The target was a response regulatory domain-containing protein from Hymenobacter.

Target sequence: MLKLSSVLLVDDDPLTNDLNERLLQQLGVADQYLAATDGVAAFAALEQLSQQANPTSPVLVLLDVKMPGMDGLAFVEAYQQLPPAQQQAVVIVMHTSSMSSVDLGRIEALPIAGLVSKPLTEEKVDTILKLHYQRQFPAR

Starting minibinder: MSRRRRRRLTYTLRERDGNDYLGIRFNGDDDPDLKLFIRGPAGERERRALIRYAERLAEAYERR

In silico complex, binder last:
């Protein structure tokens, strides 16, 4: 099974990052795991990680919708300024405590893979990854 | 068929204005727990692949 190049966990709550990292490590989905509690530090990490990734072994970003300072929407706006090759090496999934409180019209216009409710679970991760594989290898 | 006594997984395709998504619920009829976006006019091949994936996932959960 193909592995992600890395996972970048972006949430201002370090406990959420820690729990998600533990789950993803137990699942063995990536070569490396990073966490950030602010969007500026997270974006700097993404710039470096995305240069070493590709669409078949990408960076998965789990991105909180709301954070103080640089929030999830501002993070995606910055991501859109990366070179197209780096953008294609990144899979952004936003996660939220309430699916009904999210402005879907605005979120749907962003170049992200989707939206997932908190808490992260094995089933949600498995689905995200299997869909990514379907997109990379559709005839398989 | 196996009666759906406890739905563990259902899915919905929403097709609207090129902003289609596959919504997946792990807990019955609540709002989707996961929304995976299909950008632009959905490529028919990608849409079929997503539907087949969702069907296989549902079958796997029914066997449990």
């Amino acid at each position: 099974m193909l592995k992600l190049s890395s996972v970048l966990l972006v949430d201002d709550d370090p406990l959420t990052n820690d729990l998600n990292e533990r789950l993803l490590q137990q699942l063995g989905v990536a070569d490396q795991y990073l966490a950030a509690t602010d969007g500026v530090a997270a974006f700097a990490a993404l710039e470096q990680l995305s240069q070493q990734a590709n669409p078949t072994s990408p960076v998965l970003v789990l991105l909180d919708v709301k954070m103080p300072g640089m929030d999830g929407l501002a993070f995606v706006e910055a991501y859109q300024q990366l070179p197209p090759a780096q953008q294609q090496a990144v899979v952004i999934v936003m996660h939220t405590s309430s699916m009904s409180s999210v402005d879907l019209g605005r979120i749907e216009a962003l170049p992200i893979a989707g939206l997932v409710s908190k808490p992260l679970t094995e089933e949600k991760v498995d689905t995200i990854l299997k869909l990514h594989y379907q997109r990379q290898f559709p005839a398989r | 068929m196996s009666r759906r006594r406890r739905r563990r997984l259902t899915y919905t395709l929403r097709e609207r204005d090129g902003n289609d998504y596959l919504g997946i619920r792990f807990n019955g009829d609540d709002d989707p727990d996961l929304k995976l976006f299909i950008r632009g006019p959905a490529g028919e091949r990608e849409r079929r692949a997503l539907i087949r994936y969702a069907e296989r996932l549902a079958e796997a959960y029914e066997r449990r």

All structures and outcomes here were computed rather than measured, with the effects of mutations judged from predicted complexes.

## Variant 1

The binder mutations p.Leu34Phe and p.Arg39Val gave a predicted loss, so the starting design remained the parent. Leu34, on the third strand, had packed against target Val116, Thr127 and Ile128, while loop residue Arg39 had hydrogen-bonded to the backbone of target Ile112. The variant could not be placed reliably. Phenylalanine may have crowded the hydrophobic site, and valine's side chain cannot donate hydrogen bonds.

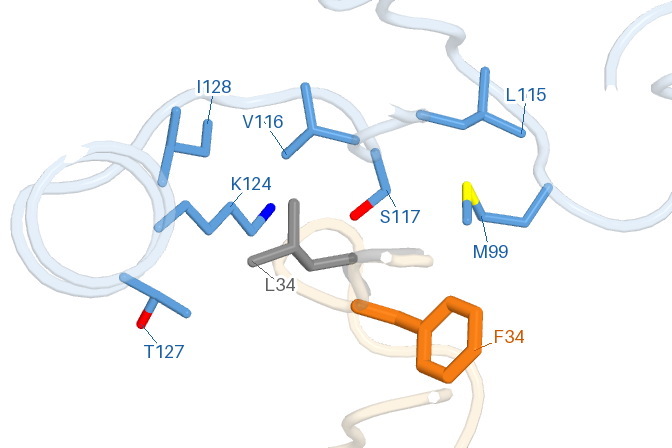
p.Leu34Phe is overlaid on the parent's pose near target Val116, Thr127 and Ile128, with the old side chain gray, the new orange and target residues blue. Dashes in these pictures mark polar contacts in a single prediction; a bond that most other predictions lack is treated as absent in the text.

## Variant 2

Together, p.Asn19Arg and p.Asp33Ser were predicted to strengthen binding. Arg19 kept its loop's contact with target Glu108 and added a hydrogen bond to that residue's backbone. Ser33 preserved the strand's backbone pairing with target Ser117, though it no longer touched Lys124. Binder Leu57 also settled against target Lys130 and Leu131. Arginine's reach and charge plausibly suited the acidic Glu108, but neither mutation was tested alone. This variant became the parent.

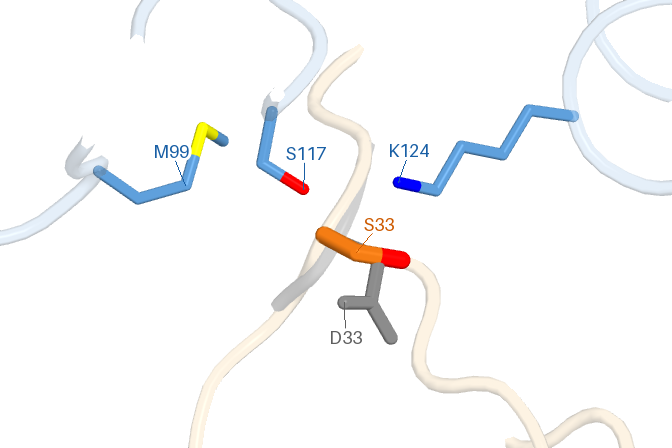
p.Asp33Ser is shown with target Met99, Ser117 and Lys124.

## Variant 3

The pair p.Phe26Ile and p.Leu36Val was predicted to be neutral and was not kept. On the second strand, Ile26 retained target Glu123 and Lys124 but lost Thr127; on the third, Val36 touched target Arg135 instead of Leu131. Binder Phe37 lost its backbone bond to target Ala113, while Arg39 gained packing against target Glu108 and Ala109, perhaps in compensation.

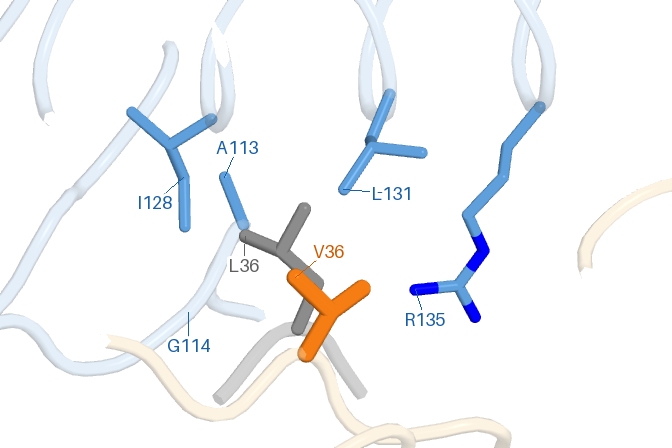
p.Leu36Val is shown with target Leu131 and Arg135.

## Variant 4

A large predicted loss followed p.Phe26Met and p.Leu34His, which were discarded. Phe26 had rested on target Glu123, Lys124 and Thr127, but the variant's placement was uncertain. Since isoleucine had been tolerated at 26, the likelier cause was polar histidine facing target Val116 and Ile128.

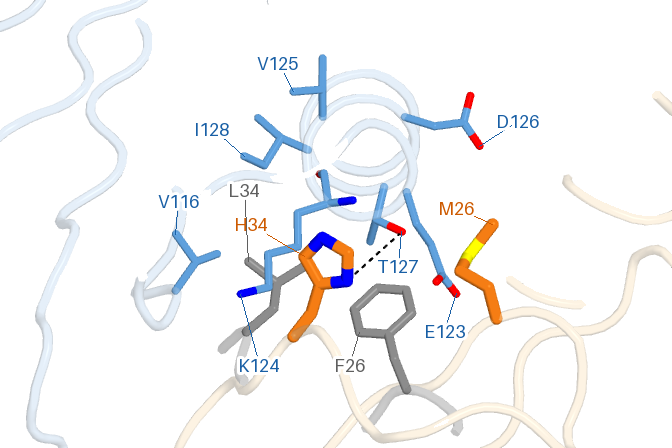
p.Leu34His and p.Phe26Met are shown with target Val116, Glu123, Lys124, Thr127 and Ile128.

## Variant 5

The calculation strongly disfavored p.Phe37His with p.Arg64His, and the parent stood. Phe37 had paired its backbone with target Ala113 and laid its ring against Ile107, Glu108, Ile112 and Gly114. Terminal Arg64 had no stable contact. No dependable pose emerged, possibly because a smaller, polar ring covered that largely nonpolar patch poorly.

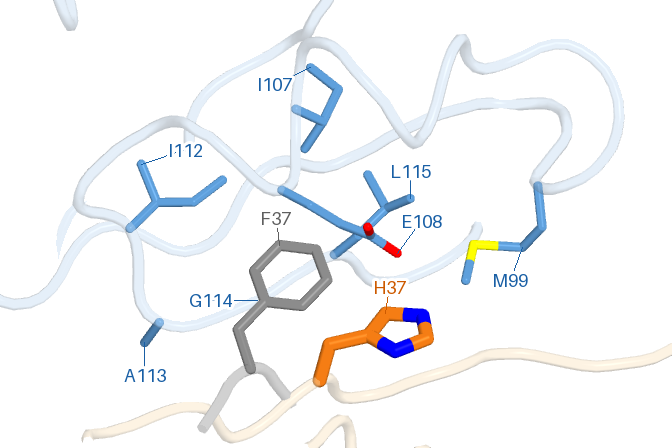
p.Phe37His is overlaid on the parent's pose near target Ile107, Ile112 and Ala113.

## Variant 6

Combining p.Ser33Arg, p.Leu34Gln and p.Leu36Met was predicted to weaken binding, and none was kept. All lay on the strand that had paired with target Ser117 and packed against Ile128 and Leu131. The new arrangement was unresolved, but glutamine's polar amide seemed a poor substitute for Leu34's hydrocarbon.

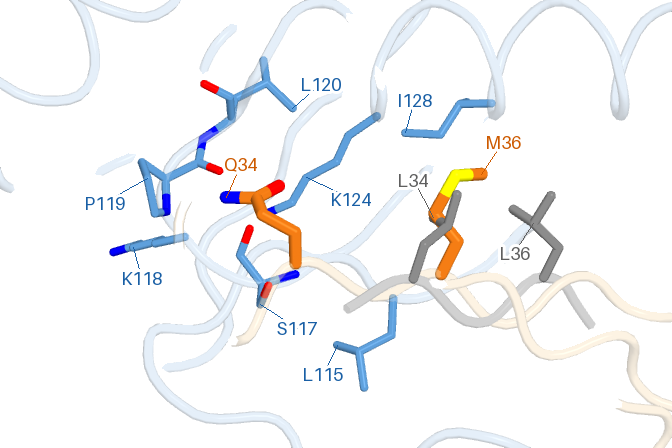
p.Leu34Gln and p.Leu36Met are overlaid on the parent's pose near target Leu115, Ser117 and Ile128.

## Variant 7

With p.Leu22Asn, p.Phe37Ile and p.Arg39Asn, the design scored far below the parent and was dropped. It had no reliable pose. Second-strand Leu22 had only grazed target Leu131, so asparagine there may have harmed the binder's own core. Ile37 lacked phenylalanine's broad face, and Asn39 lacked arginine's reach toward target Ile112.

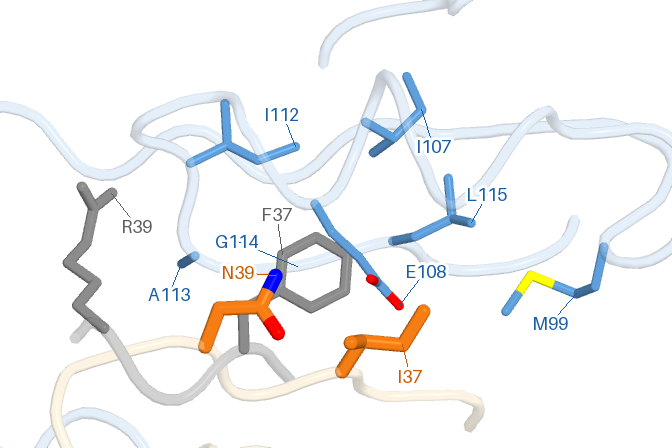
p.Phe37Ile and p.Arg39Asn are overlaid on the parent's pose near target Ile107, Ile112 and Ala113.

## Variant 8

The mutations p.Leu22Lys and p.Arg39Leu were predicted to be strongly deleterious and were rejected. Again the complex was uncertain, although Phe37 was intact. Lysine may have put a charge in the binder's core, while leucine could not offer target Ile112 a side-chain hydrogen bond.

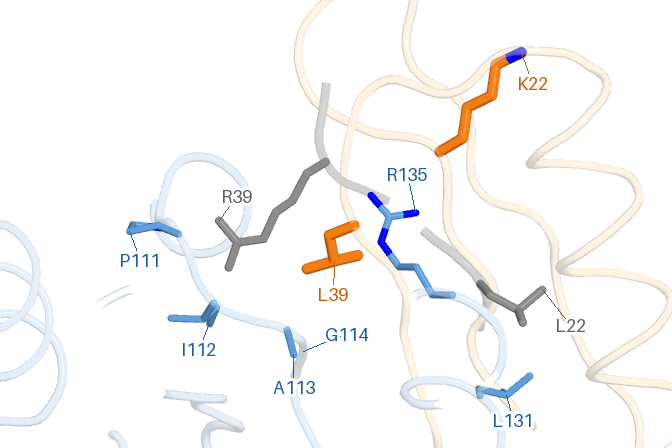
p.Arg39Leu and p.Leu22Lys are overlaid on the parent's pose near target Pro111, Ile112 and Leu131.

## Variant 9

On the binder's helix, p.Tyr53Gln and p.Leu57Glu scored about level with the parent, which was retained. Gln53 kept target Leu131 and Gln134 but lost Lys130. Glu57 kept Lys130, lost Leu131 and approached the like-charged target Asp126. This mixed surface apparently tolerated polar side chains.

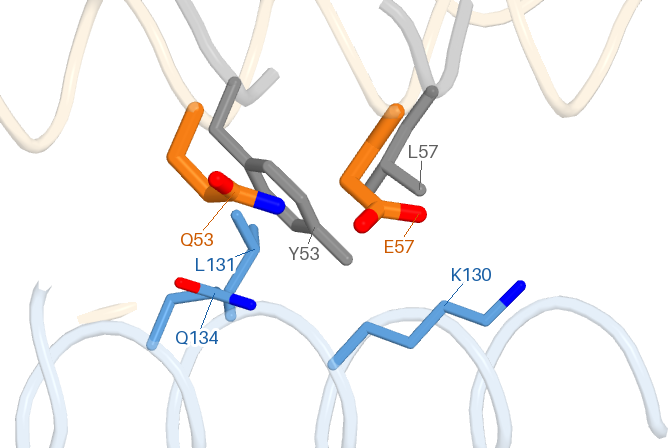
p.Tyr53Gln and p.Leu57Glu are shown with target Lys130, Leu131 and Gln134.

## Variant 10

Introducing p.Leu57Phe and p.Arg64Lys produced a predicted loss, and neither was carried forward. Leu57 had fitted against target Lys130 and Leu131, whereas the variant had no well-defined position. The change at 64 conserved charge, so a bulky ring between the helices was the more plausible problem.

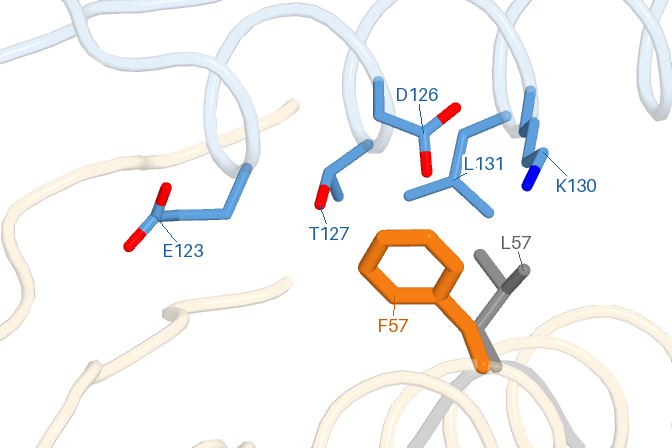
p.Leu57Phe is shown with target Thr127, Lys130 and Leu131.

## Variant 11

The combination of p.Arg19Leu, p.Tyr21Leu and p.Phe37Leu was disfavored by the calculation and set aside. Its pose was doubtful. Leucine could reproduce neither Arg19's hydrogen bond to target Glu108 nor Phe37's flat ring, and either might have mattered. Tyr21 had merely brushed target Leu104 and Glu108.

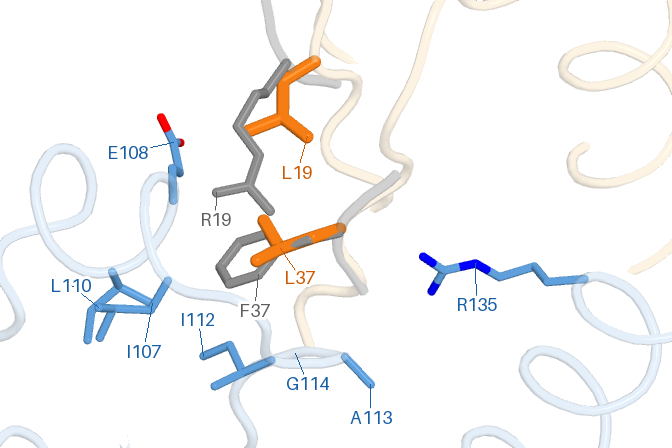
p.Phe37Leu and p.Arg19Leu are shown with target Ile107, Glu108 and Ile112.

## Variant 12

The helix mutations p.Tyr53Phe and p.Ala60Glu yielded a large predicted gain. Phe53 kept tyrosine's packing against target Lys130, Leu131 and Gln134. Where alanine had made no lasting contact, Glu60 formed a salt bridge with target Lys130, despite lying near Asp126. Binder Leu57 lost contact with target Lys130 and Leu131. The salt bridge was an attractive explanation, though removing the hydroxyl at 53 could also have helped. Both mutations entered the parent.

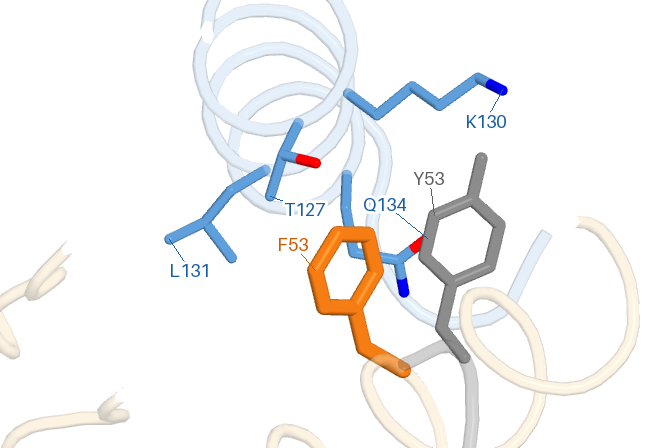
p.Tyr53Phe is shown with target Thr127, Lys130, Leu131 and Gln134.

## Variant 13

Two tyrosines, p.Ser33Tyr and p.Leu34Tyr, were predicted to weaken binding and were not adopted. Tyr33 added a hydrogen bond to target Thr127 but lost one to Ser117. Tyr34 extended leucine's contacts to target Val93, Gly114, Leu115 and Leu131. Meanwhile, binder Phe26 lost target Lys124, and binder Leu57 lost target Thr127. The rings may have displaced their neighbors: broader contact did not ensure a better predicted fit.

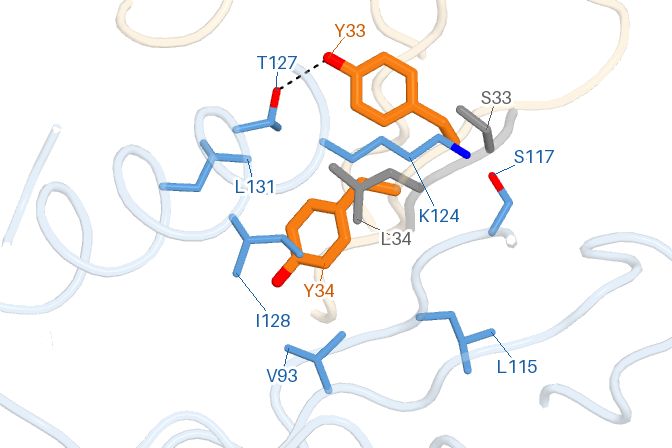
p.Leu34Tyr and p.Ser33Tyr are shown with target Val93, Ser117, Thr127 and Leu131.

## Variant 14

The design carrying p.Arg14Gly and p.Glu60Leu scored far below the parent and was abandoned. Leu60 still touched target Lys130 but could not form the salt bridge, which supported a role for the charge. However, glycine might also have loosened the binder's first strand, even though position 14 never steadily contacted the target.

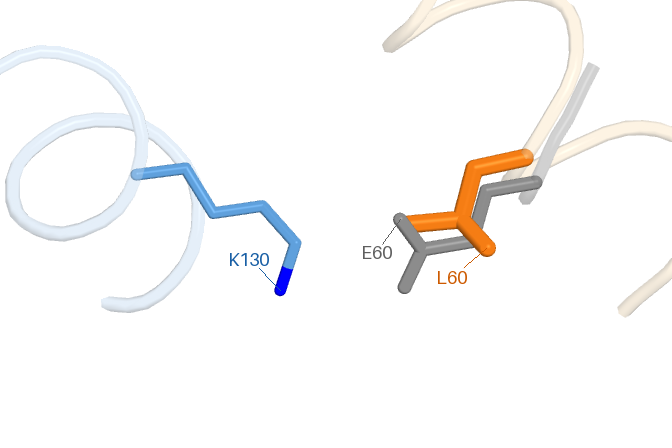
p.Glu60Leu is shown with target Lys130.

## Variant 15

The loop mutations p.Asp17His, p.Ile38Val and p.Gly40Ala were predicted to be beneficial and passed into the parent. Replacing Asp17 removed a negative charge near target Glu108, plausibly relieving repulsion. Val38, like isoleucine, only skimmed target Arg135, and Ala40 made no stable contact, though it may have stiffened the loop. Binder Phe53 gained target Thr127, and binder Arg39 packed against target Arg135 despite their like charges. The contributions could not be separated.

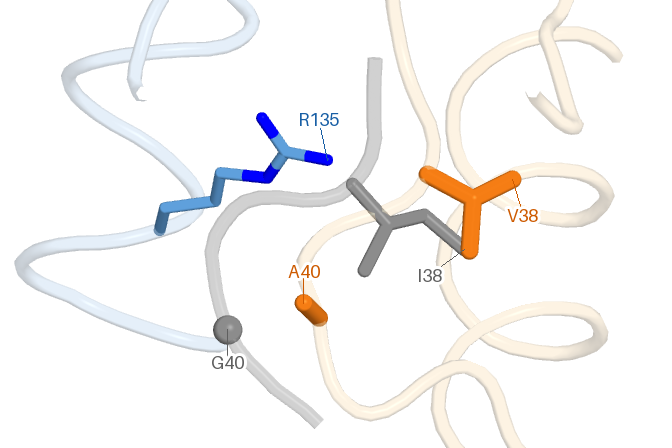
p.Ile38Val and p.Gly40Ala are shown with target Arg135.

## Variant 16

The calculation disfavored p.Arg16Ala with p.Arg56Glu, leaving the parent unchanged. Loop residue Ala16 now grazed target Glu108, and helix residue Glu56 lost arginine's faint contact with target Gln134. Binder His17 gained target Gly105 and Ala109, but Arg19, Phe37 and Arg39 lost packing against target Glu108, Ile107 and Arg135, respectively. The direct contacts explained little; the effect may have been indirect.

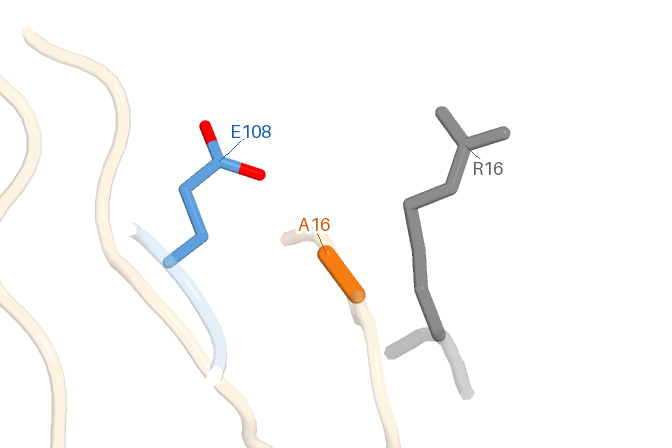
p.Arg16Ala is shown near target Glu108, with the parent overlaid on the new pose.

## What the predictions favor

Variant 15 was the best design, scoring far above the start with a confidently predicted interface. It carried p.Asp17His, p.Asn19Arg, p.Asp33Ser, p.Ile38Val, p.Gly40Ala, p.Tyr53Phe and p.Ala60Glu.

Final sequence: MSRRRRRRLTYTLRERHGRDYLGIRFNGDDDPSLKLFVRAPAGERERRALIRFAERLAEEYERR

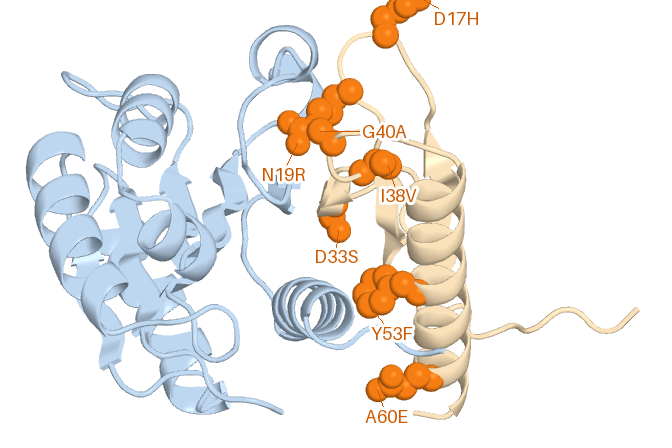
The final complex is shown with the target pale blue, the binder pale orange and side chains that differ from the start as orange spheres.

The predictions favored a binder strand whose backbone at 33, 35 and 37 paired with target Ser117, Leu115 and Ala113. That strand did best with small serine at 33, leucine at 34 against target Val116 and Ile128, and phenylalanine at 37 against target Ile107 and Ile112. Binder positions 26 and 36 tolerated smaller hydrophobic residues.

Along the helix, the calculation favored binder Phe53 over target Leu131 and an acidic residue at 60 for target Lys130. The best model also had salt bridges from binder Glu46 to target Arg135 and binder Arg64 to target Asp126. Near target Glu108, the preferred arrangement was arginine at 19 and no acid at 17.

Changes to avoid were polar or aromatic residues at 34, large ones at 33, polar ones at 22, a ring at 57, and replacement of Phe37 or Arg39. Each accompanied predicted losses, but always alongside other mutations, so these preferences remained inferences.